The target is a DUF1311 domain-containing protein from Fluviicola.

Target sequence: MFKYIFFLVWIFTFNADAQNVVSVHLEDVFCQLDSYNLLICTYDSVENRIRLYDDSIYDHFPRGCTLGWDEARCEKWNSDHERLVREQELVWANASLMIDSLNNEVKNELKSISEQYCLLNKIDLFLTSDEPPLFGITPKDVSEEFAAYILSLK

Starting minibinder sequence: RKRRSFAVRYALRKLREMLEKTGSEKVEKLIEEIEEDPDDPEILIAFFLILLNDGSFAFIFAR

Here is the predicted structure of the unmutated complex.
């Protein structure tokens, strides 16, 4: 019982001396990050390439040997279809690895910039959630200031 | 029938993998939202926020 009262007093005293708590709505700042813009461009590039394969695969839809086609022509047509499907699967696999890597780059860039921002502005707690405030504290929303900071680093 | 974009298909695949491993209610809810409105321009941001919250960006500086 006495331990909890002492612990609470310790926490209150520590928090009163060191509380500069801010929050950032990341959706408002992503467009300022070069790595995020690259991620979006990569999604667009992959989408265009996948669509080209979808169109080619549809044009080369597999067929039974139709009347008037010999076996060699039918086999080549179906082989070309299988090649297009395999090529698209490779594009998918490579794109997935690339997007995984870019996600980590955005996370690392944002972490680095936010740590620097907090050090410069003497911020004790940087939150990226809309969750209710800790212990009745309402974090100051610094999304606009943080976005301007990111832009100043370019 | 209109096909879903690569971004939506990639996000759903990753979210289903996360749901299988964690059972997260947030992940399950986002999957449902994407399936109801796959053309929502906010899907990539919502998905990326879930990826970031595999570890919170909360920083605590002892001073």
């Amino acid at each position: 019982m006495f331990k909890y009262i002492f612990f609470l007093v310790w926490i209150f005293t520590f928090n009163a001396d060191a509380q500069n708590v801010v929050s950032v709505h990341l959706e408002d700042v992503f467009c300022q990050l070069d790595s995020y813009n690259l991620l979006i461009c990569t999604y667009d590039s992959v989408e265009n390439r996948i669509r080209l394969y979808d169109d080619s695969i549809y044009d080369h839809f597999p067929r039974g040997c139709t009347l008037g086609w010999d076996e060699a022509r039918c086999e080549k047509w179906n082989s070309d279809h299988e090649r297009l499907v395999r090529e698209q699967e490779l594009v998918w696999a490579n794109a997935s690895l690339m997007i995984d890597s870019l996600n980590n780059e955005v996370k690392n860039e944002l972490k680095s910039i936010s740590e620097q921002y907090c050090l410069l502005n003497k911020i004790d707690l940087f939150l990226t959630s809309d969750e209710p405030p800790l212990f009745g504290i309402t974090p100051k929303d610094v999304s606009e200031e943080f976005a301007a900071y990111i832009l100043s680093l370019k | 029938r209109k096909r879903r974009s690569f971004a939506v298909r990639y996000a759903l695949r990753k979210l289903r993998e996360m749901l299988e491993k964690t059972g997260s209610e947030k992940v399950e809810k986002l999957i449902e939202e994407i399936e109801e409105d796959p053309d929502d321009p906010e899907i990539l941001i919502a998905f990326f926020l879930i990826l970031l919250n595999d570890g919170s960006f909360a920083f605590i500086f002892a001073r």

All structures and binding effects described here are predicted by computer, not measured in a laboratory.

Q: With the starting binder as the reference, are the substitutions F6L and A7Y harmful or helpful to the complex?

A: Very harmful, by prediction. In the binder's first helix, Phe6 nestles among target Tyr43, Val46, Glu47, Trp92, Ala95 and Ile99, while Ala7 rests on Tyr43. The variant cannot be placed reliably. Leucine may underfill this largely hydrophobic pocket, or tyrosine may crowd its edge.

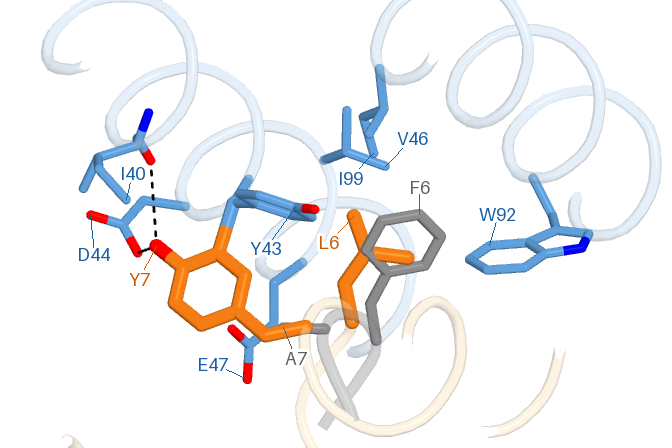
F6L and A7Y near target Tyr43 and Trp92, with old side chains gray, new ones orange and target residues blue. Throughout, dashed lines are the polar contacts of just the one model drawn; the text follows the consensus of the predictions, so the two can differ.

Q: Give me a call on R3L with F61I: keep, cut, or indifferent?

A: Indifferent; predicted binding is flat, so the reference stays. Leu3 gives up arginine's salt bridge to target Asp54 but also removes a like charge near Arg51, perhaps an even trade. Ile61 still meets target Cys118 but loses a backbone hydrogen bond to Asp124.

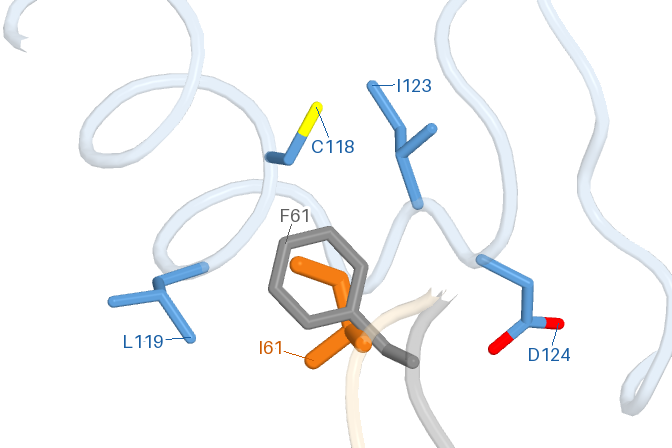
F61I beside target Cys118 and Asp124.

Q: Might the Y10W, R63N variant bind more poorly?

A: Yes, poorer binding is expected. Binder Tyr10 lies against target Tyr43, Ser96 and Ile99 and hydrogen-bonds to Asp100. Tryptophan exchanges Tyr43 for Trp92 and loses that bond. Binder position 63 only grazes the target either way, so the missing tyrosine hydroxyl is the likelier cause.

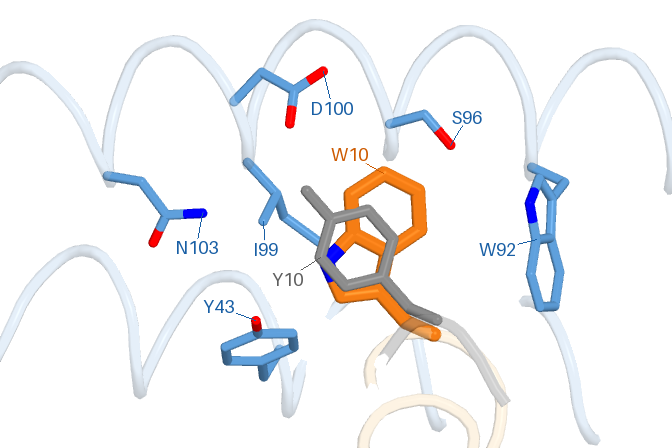
Y10W among target Trp92, Ser96, Ile99 and Asp100.

Q: Is F6S with N53H harmful or helpful?

A: Severely harmful in the model, which finds no dependable bound arrangement. Small, polar serine probably leaves the pocket around binder Phe6 empty. Binder Asn53 only brushes target Thr128 in the reference, though its replacement could contribute.

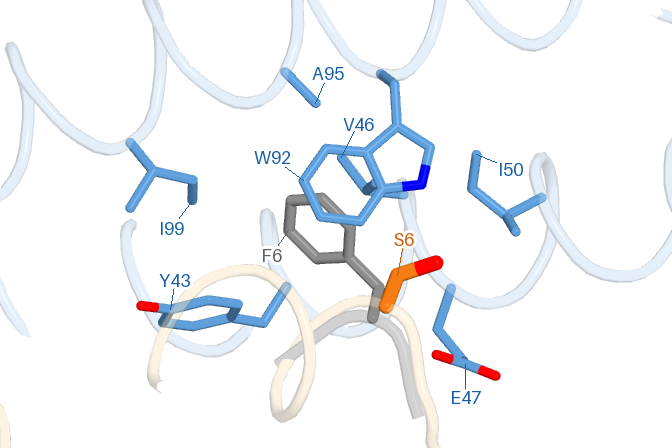
F6S laid onto the earlier design's pose, near target Tyr43, Trp92 and Ile99.

Q: Keep, cut, or indifferent on F6Y, Y10L and F61I together?

A: Cut; predicted binding worsens greatly, and the binder's placement becomes uncertain. F61I appears in an earlier neutral step, which points toward the other substitutions. Tyr6 may force a hydroxyl into nonpolar surroundings, and the Leu10 side chain cannot hydrogen-bond to target Asp100.

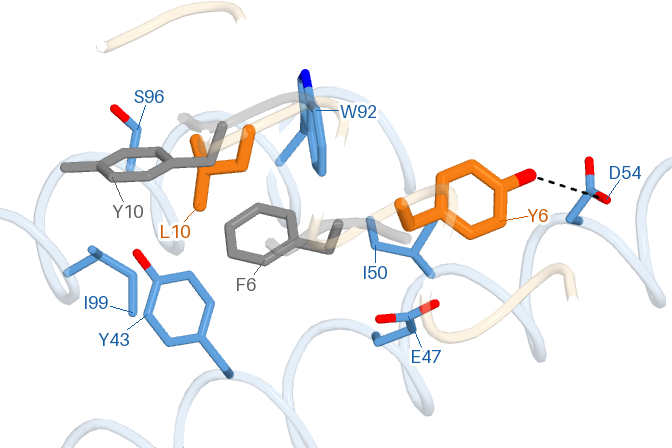
F6Y and Y10L near target Tyr43, Trp92 and Ile99.

Q: Might R9Q with A62V weaken binding?

A: No; it is predicted to bind better and becomes the reference. Gln9 leans on target Trp92 just as arginine does, and Val62 adds glancing contact with target Asp124 and Leu125. Binder Arg3 is no longer close to target Arg51, possibly easing repulsion, but the contacts do not clearly explain the gain.

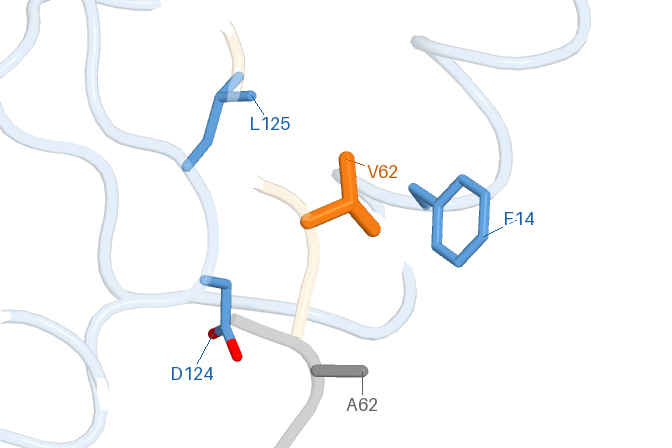
A62V near target Asp124 and Leu125, with the old binder laid onto the new pose.

Q: Do N53Q and F59Y harm or help the complex?

A: Neither; the prediction is roughly neutral. Gln53 hydrogen-bonds to the backbone of target Thr128 instead of its side chain. The ring at binder position 59 moves from target Lys111, Phe126 and Thr128 to Leu125 and Leu127, suggesting that the binder's tail has several comparable resting places.

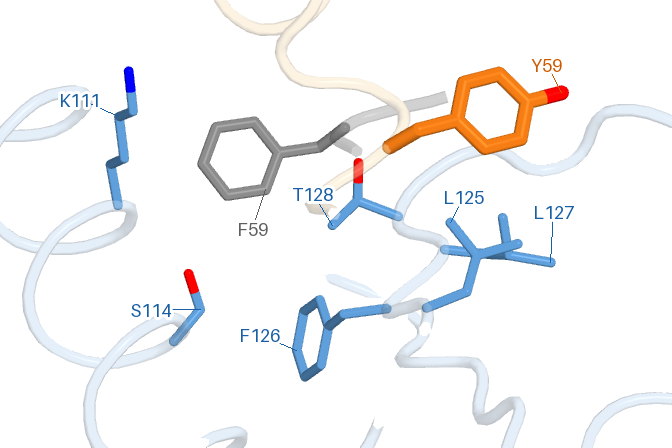
F59Y near target Lys111, Leu125 and Leu127.

Q: What is the call on F48R with F57Y: keep, cut, or indifferent?

A: Indifferent; computed binding is level. Phe48, in the binder's third helix, covers target Phe30, Tyr36, Leu39, Asn103 and Val106, whereas arginine offers a hydrogen bond to Tyr36. That bond and a new salt bridge from binder Asp54 to target Lys107 may offset the lost packing. The ring at binder position 57 shifts from target Glu131 to Ser129.

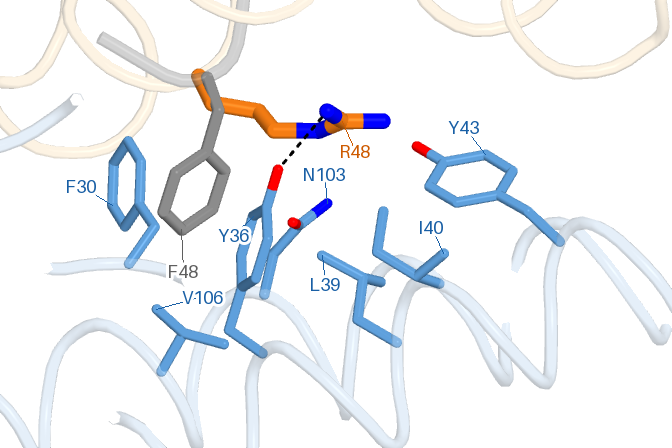
F48R among target Phe30, Tyr36 and Val106.

Q: Might F57W with F61W bind more poorly?

A: No; expected binding is similar. Trp57 trades target Glu131 for Ser129, while Trp61 leaves target Glu115 and Cys118 and merely skims Asp124 and Leu125. Larger rings apparently find no better seat along the tail.

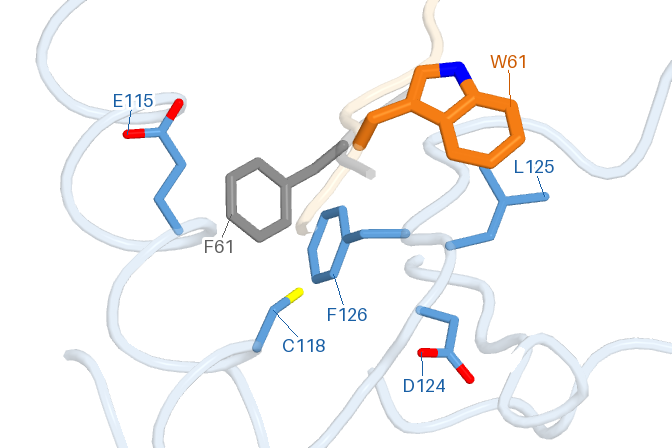
F61W near target Glu115, Cys118 and Asp124.

Q: Are F6T, Y10P and F48W harmful or helpful?

A: Predicted to be very harmful, with no trustworthy placement on the target. Threonine is probably too small to replace binder Phe6. Proline cannot make Tyr10's hydrogen bonds to target Asp100 and Asn103, and may distort the helix. The effect of the bulkier Trp48 cannot be separated from these.

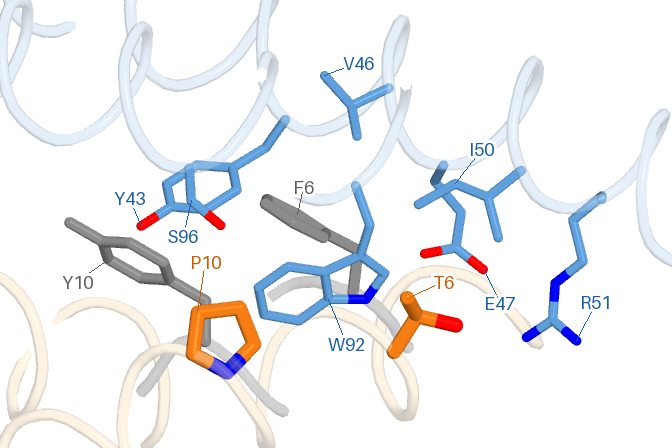
F6T and Y10P laid onto the earlier design's pose, near target Tyr43, Trp92 and Ser96.

Q: Give me a call on A46K with L52I: keep, cut, or indifferent?

A: Keep; predicted binding improves, making this the reference. In the third helix, Ile52 retains leucine's contacts with target Phe30 and Lys107 and adds Leu26 and Leu110. Its branching plausibly suits this hydrophobic patch. Binder position 46 makes no lasting contact before or after, although lysine could help indirectly.

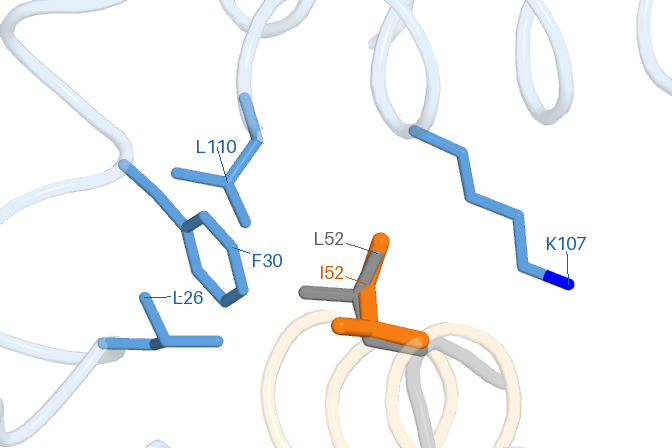
L52I among target Leu26, Phe30, Lys107 and Leu110.

Q: Might the R1I, F61M variant lose affinity?

A: No; modelled binding is about the same. Neither residue at binder position 1 engages the target steadily. Met61 gives up phenylalanine's packing against target Glu115, Cys118 and Leu119, but binder Asp54 and Ser56 gain polar contacts with target Lys107, perhaps compensating.

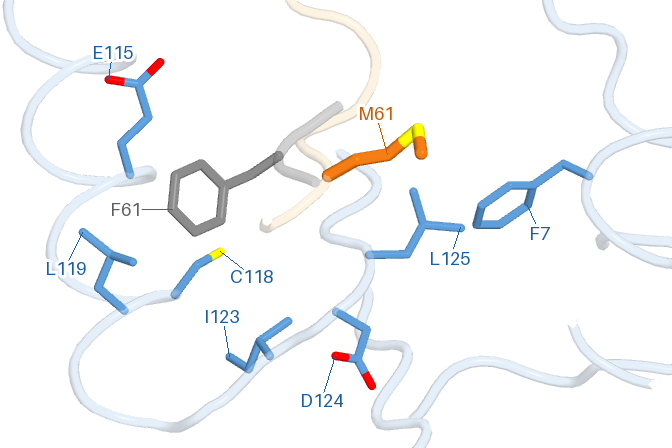
F61M near target Glu115, Cys118 and Leu119.

Q: Is combining A7V, F47W and F59Y harmful or helpful?

A: Harmful, according to the prediction. Val7 keeps the contact with target Tyr43, Trp47 remains marginal to the interface, and Tyr59 swaps target Leu110 for Lys111 while gaining a backbone hydrogen bond to Thr128. Added bulk near target Tyr43 may be unwelcome, but the contacts show no clear cause.

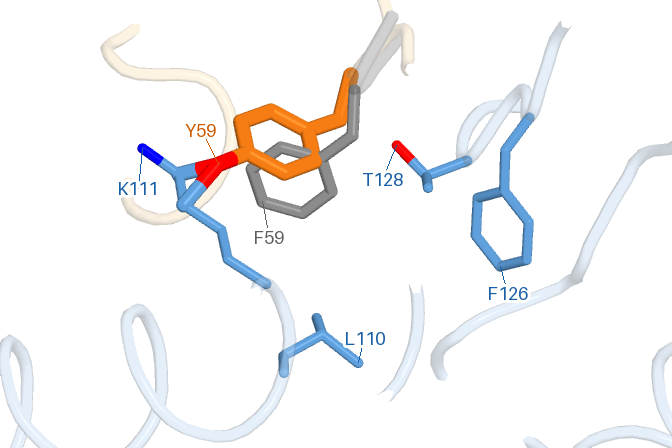
F59Y beside target Leu110, Lys111 and Thr128.

Q: Keep, cut, or indifferent on Y10A, K26L and A58I?

A: Cut; computed binding worsens sharply. Ala10 loses all of tyrosine's packing and its hydrogen bonds to target Asp100 and Asn103. Leu26 forfeits a salt bridge to target Glu131, while binder position 58 stays peripheral. Given the earlier steps, removing Tyr10 is the leading suspect.

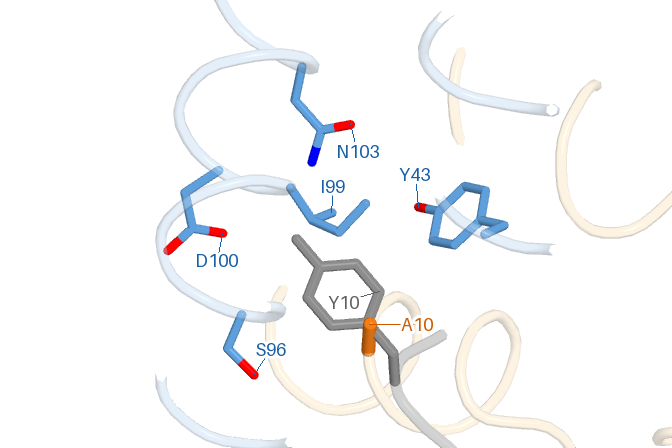
Y10A near target Ile99, Asp100 and Asn103.

Q: Might L44I, F48M and L49T together bind more poorly?

A: No; better binding is expected, and this becomes the reference. Ile44 extends leucine's contact with target Tyr43 to Tyr36 and Ile40. Flexible Met48 covers the same target residues as phenylalanine, while Thr49 loosens contact with target Leu26 and Phe30. Broader hydrophobic packing by Ile44 may explain the gain, though no variant isolates it.

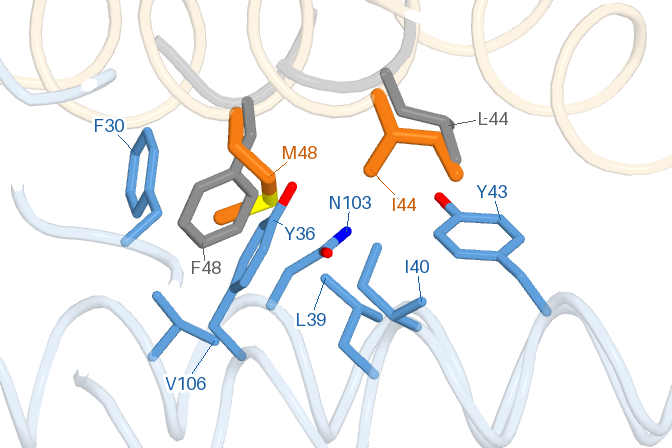
F48M and L44I among target Phe30, Tyr36, Ile40 and Tyr43.

Q: Is K26Y with D40S harmful or helpful?

A: Neither; it is predicted to be roughly neutral. Tyr26, in the second helix, loses lysine's salt bridge to target Glu131, and binder position 40 has no steady contact either way. That bridge may be dispensable, or offset by new ones from binder Arg1 and Asp54 to target Asp55 and Lys107, respectively.

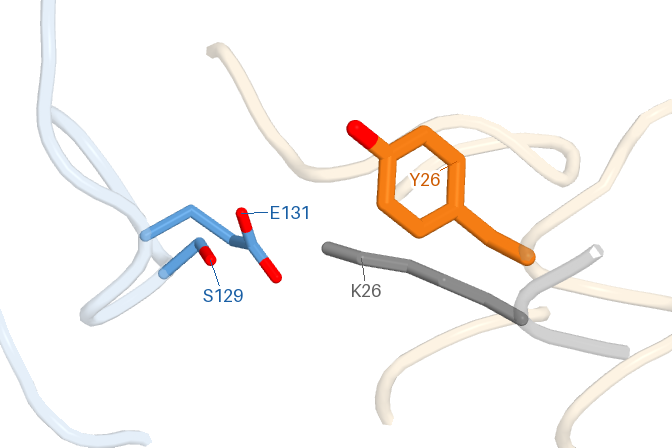
K26Y near target Ser129 and Glu131.

The best design carries R9Q, L44I, A46K, F48M, L49T, L52I and A62V. Its interface is modelled with confidence, and it is predicted to bind far better than the starting binder.

Final sequence: RKRRSFAVQYALRKLREMLEKTGSEKVEKLIEEIEEDPDDPEIIIKFMTILINDGSFAFIFVR

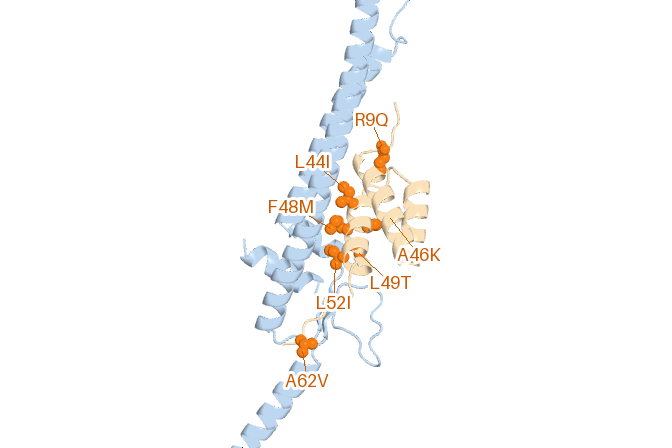
The final complex, with the target pale blue, the binder pale orange and side chains that differ from the start as orange spheres.

The predictions favor a binder that grips this target with two helices. On the first, they favor phenylalanine at position 6, in the pocket lined by target Tyr43, Val46, Ile50, Trp92, Ala95 and Ile99, and tyrosine at position 10, which combines packing with hydrogen bonds to target Asp100 and Asn103. Every variant replacing either fares worse, though always alongside other substitutions. Alanine appears safest at binder position 7.

On the third helix, they favor medium-sized hydrophobic side chains: Ile44 against target Tyr36, Ile40 and Tyr43, Met48 against target Phe30, Leu39 and Val106, and Ile52 against target Leu26, Phe30 and Leu110. Binder position 48 does not seem to need a ring. The tail and the outlying salt bridges look more forgiving, and enlarging the tail's aromatic residues brings no predicted gain. The changes to avoid are shrinking Phe6 or making it more polar, removing Tyr10's ring or hydroxyl and, more tentatively, adding bulk at binder positions 7 and 47.